Design review: a minibinder for a DUF211 domain-containing protein from Nitrososphaerota

Target sequence: MSEDPSSLSRVVLDILKPHIPSLVEFCREISKVKGVKKVNGIVVEVDAETDSIKLTVEGRNIDFDELQSVVKRLGAAIHSVDEVLVEG

Starting binder: SRRALEELRRSVGYGFLMPIYEFLRENLRDEEERERADRLFEEAERLYDLIEEAVDAGDEEAYREYRRRLKRVFKELFRIYLRVRRRLAQ

Nothing here is measured in a lab: every structure and every effect on binding is a computer prediction.

Candidate 1. The binder takes F16L+R79Q. Its F16, in helix 1, rests against target strand residues I78, S80 and V81, while its R79, in helix 3, grazes the target's D47–E49 loop. Computed binding goes down, so the starting design remains the current lead. The leucine reaches target A77 and I78 but leaves S80 and V81, and the glutamine lies against E49 and T50. Either reduced strand coverage or lost charge beside an acidic loop could be responsible.

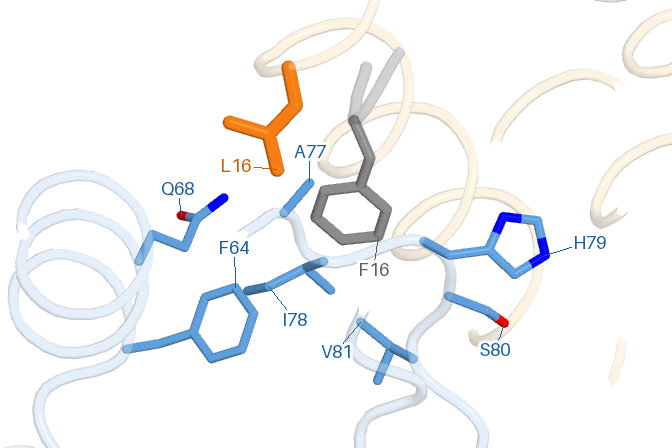
F16L beside target I78, S80 and V81, with the old side chain gray, the new one orange and target residues blue. Dashes in these pictures mark polar contacts in a single prediction; only those that persist from model to model count as bonds in the text.

Candidate 2. In Y14K+L82V, the binder's Y14 in helix 1 has no lasting contact, and its L82 in helix 3 touches target P18. The pair is predicted to strengthen binding and becomes the current lead. Valine keeps P18, lysine stays off the target, and binder R83 gains packing against target E49. These small changes do not reveal which mutation helps.

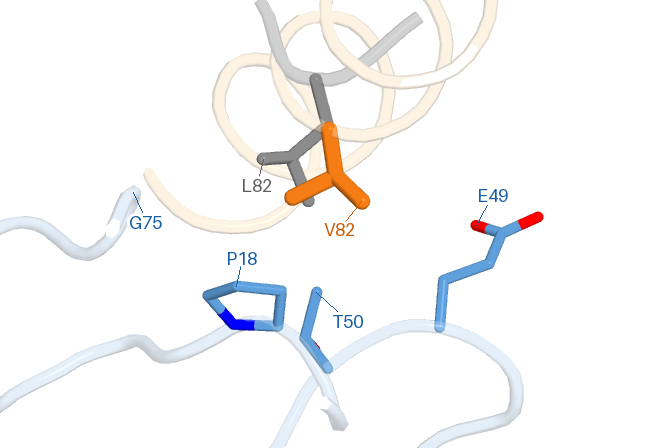
L82V with target P18, E49, T50 and G75.

Candidate 3. F16R+F74V+K75R alters both contacting helices. Binder F16 covers target I78, S80 and V81; F74 contacts L16, A77 and H79; and K75 leans on L16 while pairing with E45 and D47. Computed binding goes down sharply. The arginine at 75 keeps both salt bridges, but the one at 16 makes only a hydrogen bond to the target's H79 backbone, and valine retains only H79. Lost nonpolar packing is a likely cause.

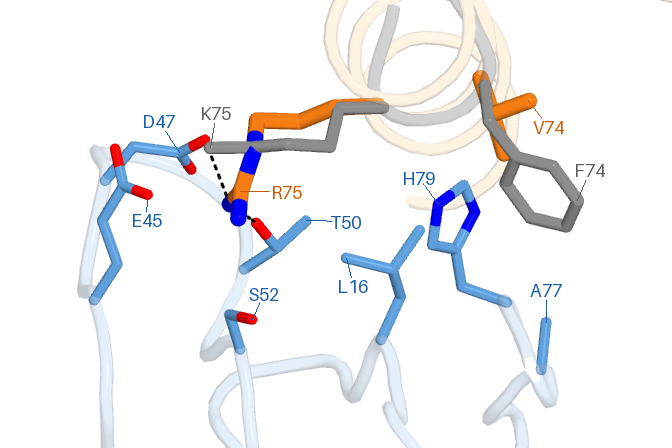
K75R and F74V with target L16, E45, D47, T50 and H79.

Candidate 4. Next is R25K+F74K+R79K. Binder R25 has no regular partner, F74 sits on target L16, A77 and H79, and R79 forms a salt bridge with D47 in the current lead. The set is predicted to weaken binding greatly. Lysine at 74 contacts H79 and bonds to its backbone but abandons L16 and A77, while lysine at 79 loses the salt bridge. A charged side chain probably suits the nonpolar patch at 74 poorly.

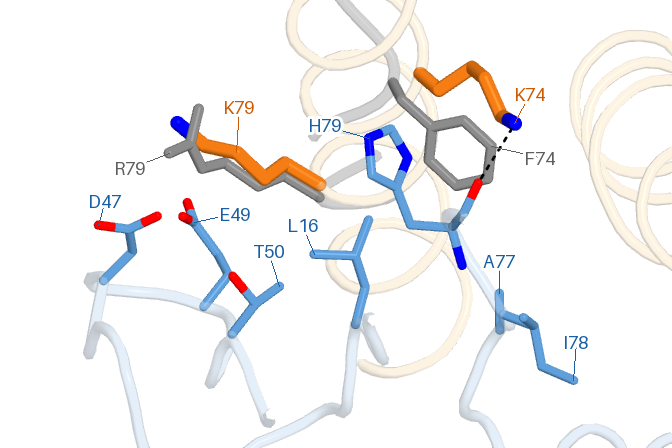
F74K and R79K with target L16, D47, A77 and H79.

Candidate 5. F16L+R67A+R79H replaces the binder's ring on target I78, S80 and V81, along with two helix 3 arginines: R67, bonded to target S80 and D82, and R79, paired with D47. Computed binding falls a long way. Leucine holds only I78, alanine makes no lasting contact, and histidine settles against T50. Losing strand packing and two salt bridges together plausibly explains the drop.

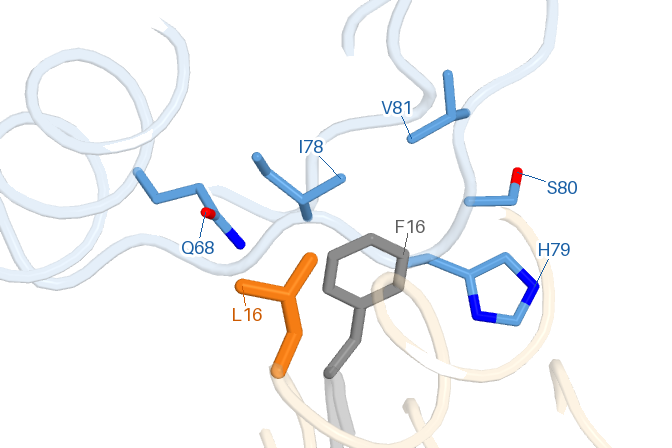
F16L with target I78, H79, S80 and V81.

Candidate 6. R79K alone changes the binder arginine that pairs with target D47. Computed binding is essentially unchanged, and the current lead stays. Lysine only brushes the target loop, so this salt bridge appears dispensable, at least while the positive charge remains. That points toward F74K as the main problem in candidate 4.

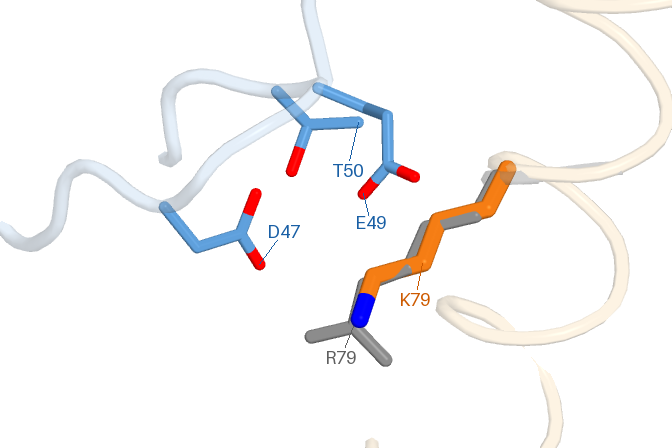
R79K with target D47, E49 and T50.

Candidate 7. K71F+F74L changes neighbors on binder helix 3. K71 pairs with target D14 and lies against H79, while F74 covers L16, A77 and H79. Computed binding holds level, and neither mutation is kept. The new phenylalanine retains H79 without the salt bridge, and leucine only skims L16 and H79. Contacts from helix 1 also rearrange, with binder R9 reaching target V81 and D82, which may offset the losses.

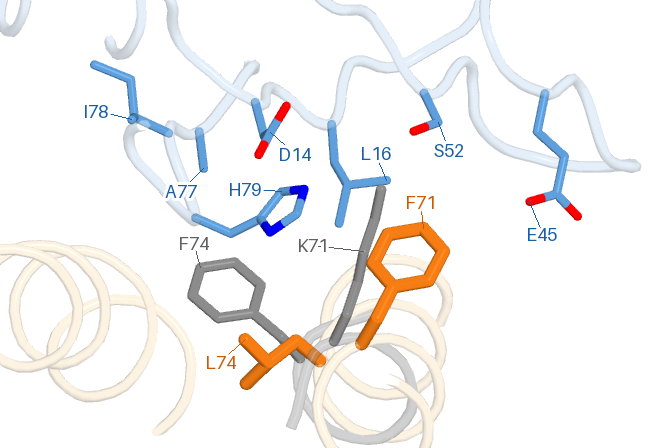
K71F and F74L with target D14, L16, A77 and H79.

Candidate 8. F74L now appears alone, replacing the binder ring over target L16, A77 and H79. It is predicted to weaken binding. Leucine again makes only glancing contact, suggesting that it fills this site less well than a ring. Helix 1 rearranges as in candidate 7, so the likelier compensation there is K71F, perhaps through its own ring against target H79.

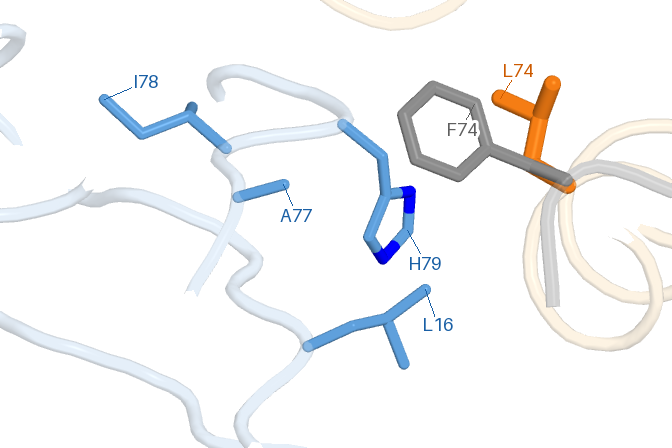
F74L with target L16, A77, I78 and H79.

Candidate 9. In R29K+A57S+R67K, binder R29 in a loop and A57 in helix 2 have no stable target contacts, whereas R67 bonds to target S80 and D82. Computed binding stays about the same, and the set is not adopted. Lysine at 67 keeps the D82 salt bridge but drops the S80 hydrogen bond, which therefore seems inessential.

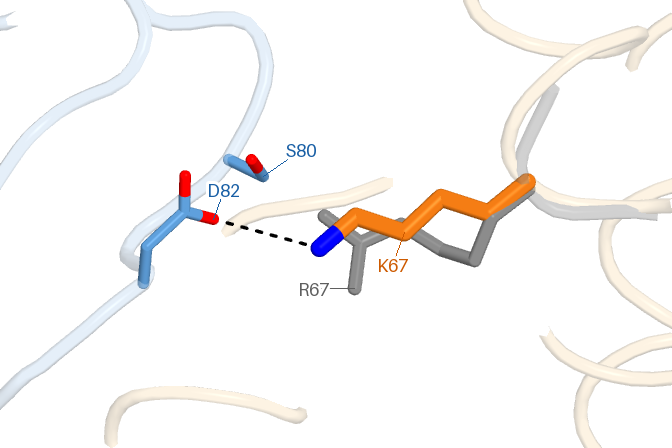
R67K with target S80 and D82.

Candidate 10. Y81K replaces a tyrosine in binder helix 3 that just reaches target loop residue G75. No real change in binding is predicted, so the current lead stands. Lysine finds no lasting partner, and the tyrosine was probably contributing little.

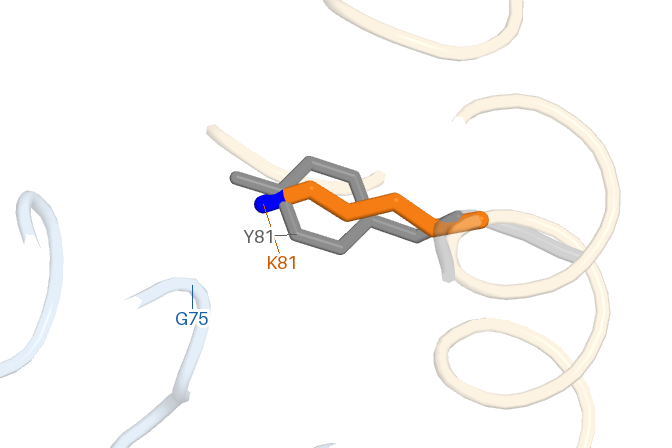
Y81K with target G75.

Candidate 11. L8Y+F78M+R85K includes two marginal binder residues, L8 near target V81 and R85 near K72, R73 and G75. Binder F78, in helix 3, spreads across target L16, K17, P18, T50, A76 and A77. Computed binding goes down steeply. Tyrosine gains target F64 and V81, lysine sits clear, and methionine gives up K17 and P18. A flexible chain may fill this site less well than a flat ring, though the other mutations could share the cost.

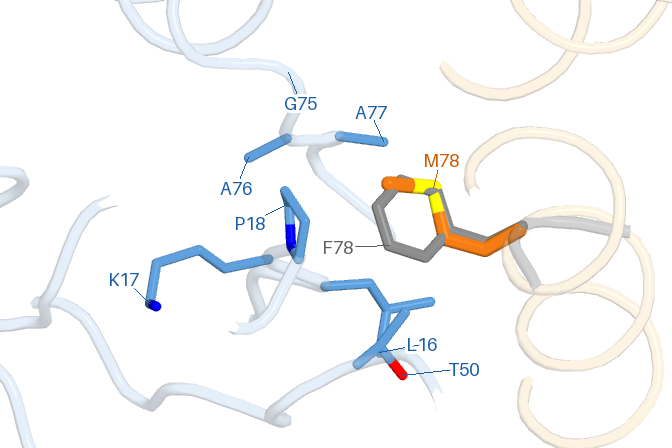
F78M with target L16, K17, P18, T50, A76 and A77.

Candidate 12. V12H+K71N changes binder V12, which lightly touches target S80 from helix 1, and K71, which engages D14 and H79. Weaker binding is predicted. Histidine makes no lasting contact, and asparagine hydrogen-bonds to H79 but loses D14. Binder K75 also loses target D47. The missing salt bridges may matter, although candidate 7 manages without the one to D14.

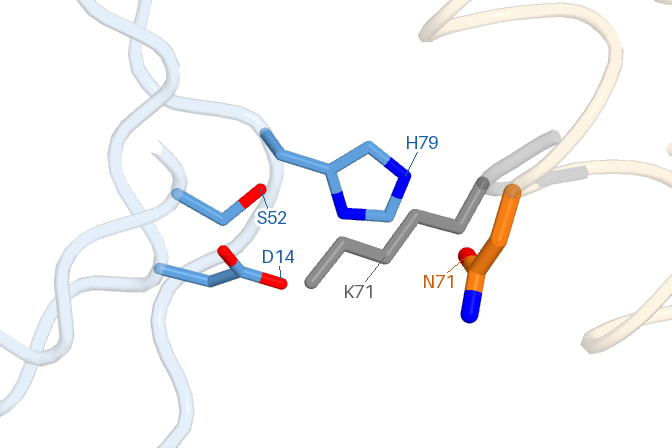
K71N with target D14, S52 and H79.

Candidate 13. K75Y replaces the binder lysine that lies along target L16 and pairs with E45 and D47. Computed binding goes down. Tyrosine keeps L16 and hydrogen-bonds to D47 and T50, but both salt bridges disappear. Neutral hydrogen bonds seem a poor substitute for a positive charge between two acids.

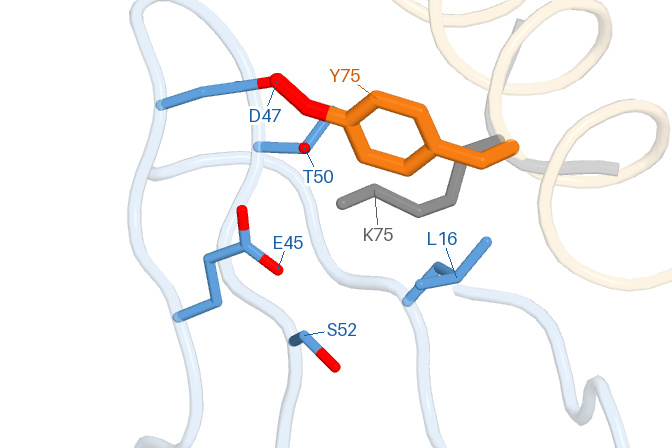
K75Y with target L16, E45, D47 and T50.

Candidate 14. F16Q changes only the binder ring resting on target I78, S80 and V81. Computed binding goes up, making this the current lead. Glutamine lies against A77 and I78 and hydrogen-bonds to the I78 backbone. Binder R9 now engages target V81 and D82, R67 lets go of D82, and V12 reaches I78. An amide suits exposed strand backbone, and it probably helps by adding that bond while preserving packing, a combination that neither leucine nor arginine achieves here.

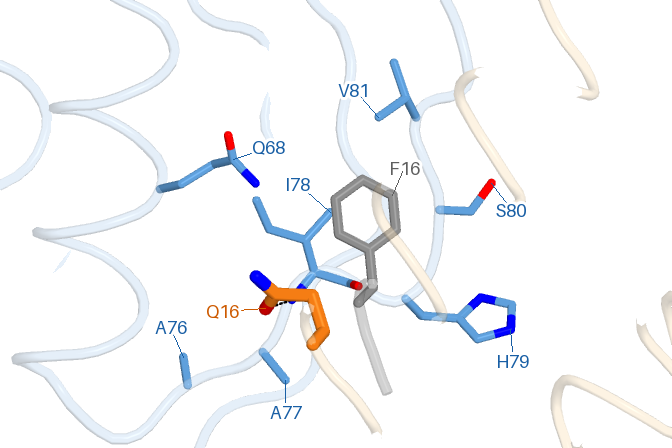
F16Q with target A77, I78, S80 and V81.

Candidate 15. F78W enlarges the binder ring that contacts target L16, K17, P18, T50, A76 and A77. The mutation is predicted to weaken binding. Tryptophan keeps most of that packing and hydrogen-bonds to T50, but binder R9 loses its salt bridge to target D82, and binder V82 leaves P18. The extra bulk may disturb the fit elsewhere.

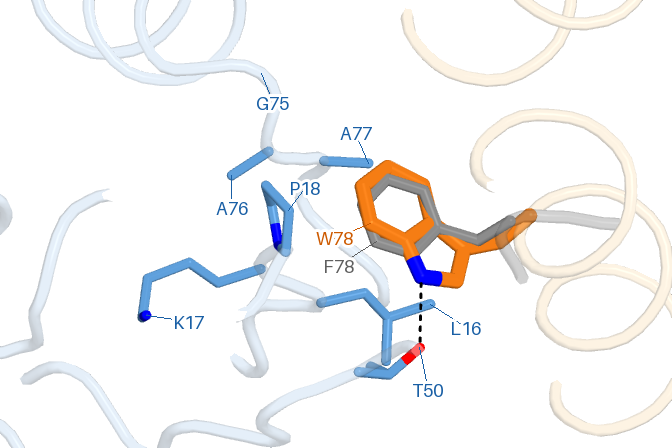
F78W with target L16, K17, P18, T50, A76 and A77.

Candidate 16. F78H puts a smaller, polar ring in place of the same phenylalanine, between target L16–P18, T50 and A76–A77. Computed binding barely moves, and phenylalanine is retained. Histidine loses P18 and T50 but keeps the rest and bonds to the target's G75 backbone, which may make up the difference.

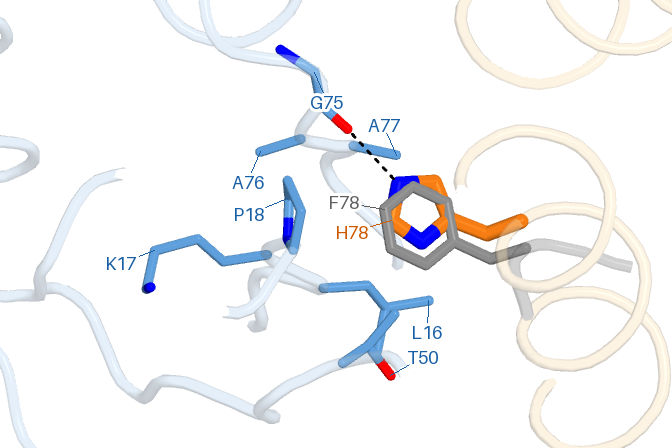
F78H with target L16, K17, G75, A76 and A77.

Candidate 17. S11R+M18K+Y81R changes binder S11 and M18, helix 1 residues without stable contacts in the current lead, and Y81, which grazes target G75. Stronger binding is predicted, and all three carry forward. Only the arginine at 81 engages the target, through a hydrogen bond to the G75 backbone that lysine does not form in candidate 10. That bond may help, as may extra positive charge near an acidic target, but no mutation is isolated.

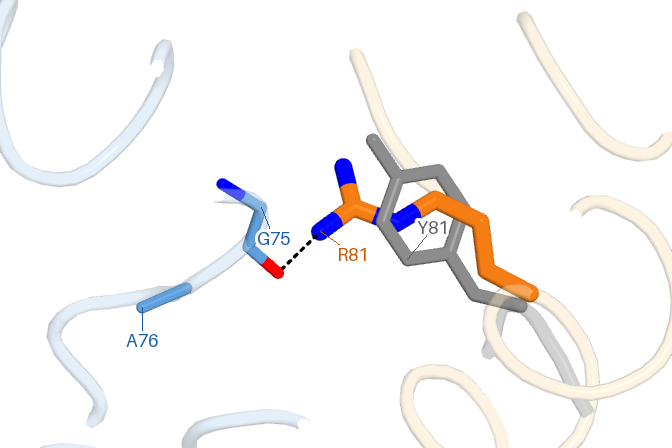
Y81R with target G75 and A76.

Candidate 18. In R9Y+F78L+R83G, binder R9 holds target V81 and D82, F78 fills its broad site from L16 to A77, and R83 pairs with E49 late in helix 3. Computed binding goes down heavily. Tyrosine only brushes V81, leucine keeps just L16 and T50, and glycine has no partner. Each loss could contribute, and glycine may also loosen the helix.

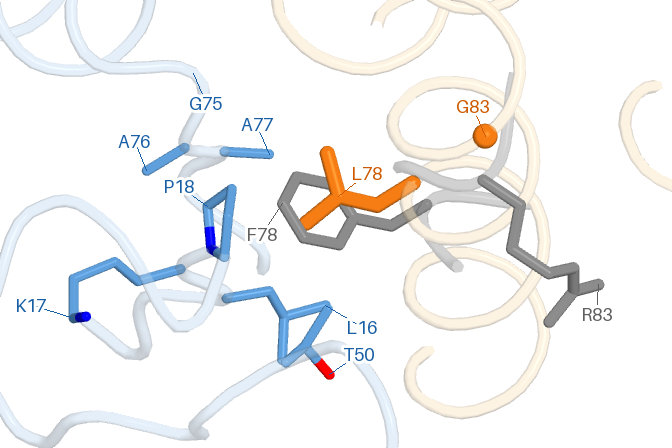
F78L and R83G with target L16, K17, P18, T50, A76 and A77.

Candidate 19. R86P replaces an arginine near the end of binder helix 3 that has only faint contact with target E49. It is predicted to weaken binding substantially. Proline makes no lasting contact, and the binder shifts on the target: its F78 loses P18 and G75, and its R79 loses E49. Proline lacks the backbone NH that a helix needs, so distortion is a likelier cause than the missing arginine.

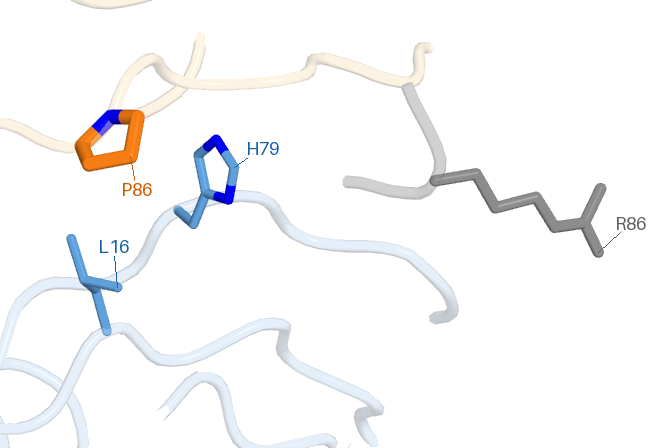
R86P, with the old binder laid onto the new pose and target L16 and H79 drawn.

The best design overall is candidate 17, which carries S11R+Y14K+F16Q+M18K+Y81R+L82V relative to the start. Its computed binding is far stronger than the starting design's, and its interface is predicted with confidence.

Final binder: SRRALEELRRRVGKGQLKPIYEFLRENLRDEEERERADRLFEEAERLYDLIEEAVDAGDEEAYREYRRRLKRVFKELFRIRVRVRRRLAQ

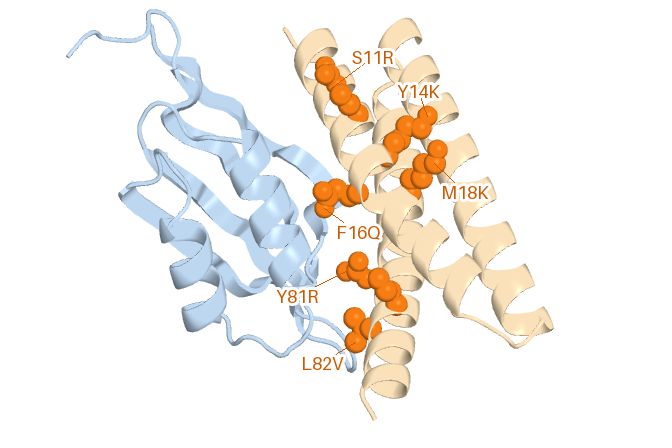
The whole final complex, with the target pale blue, the binder pale orange and side chains that differ from the start as orange spheres.

The predictions favor an aromatic center on binder helix 3. Phenylalanine suits position 74, over target L16, A77 and H79, and position 78, among target L16–P18, T50 and G75–A77. Histidine is tolerated at 78. Around these rings, they favor positive side chains facing the target's acids, most clearly binder K75 between E45 and D47. Binder K71 meets target D14, and R79 and R83 meet the D47–E49 loop, although the salt bridges at 71 and 79 can be lost without a predicted cost in some candidates.

Along the target's A77–D82 strand, the predictions favor packing combined with backbone hydrogen bonds. The best evidence is for glutamine at binder 16, bonded to target I78. It is supported by nonpolar L8 and V12 against target V81, and by R9 reaching V81 and D82. Arginine at binder 81 adds a similar backbone bond at target G75.

The predictions argue against leucine at binder 74 on its own, tryptophan at 78, trading the charge at 75 for tyrosine, and proline at 86. Valine or lysine at 74, methionine or leucine at 78, leucine or arginine at 16, and glycine at 83 also look unfavorable, though they appear only alongside other mutations.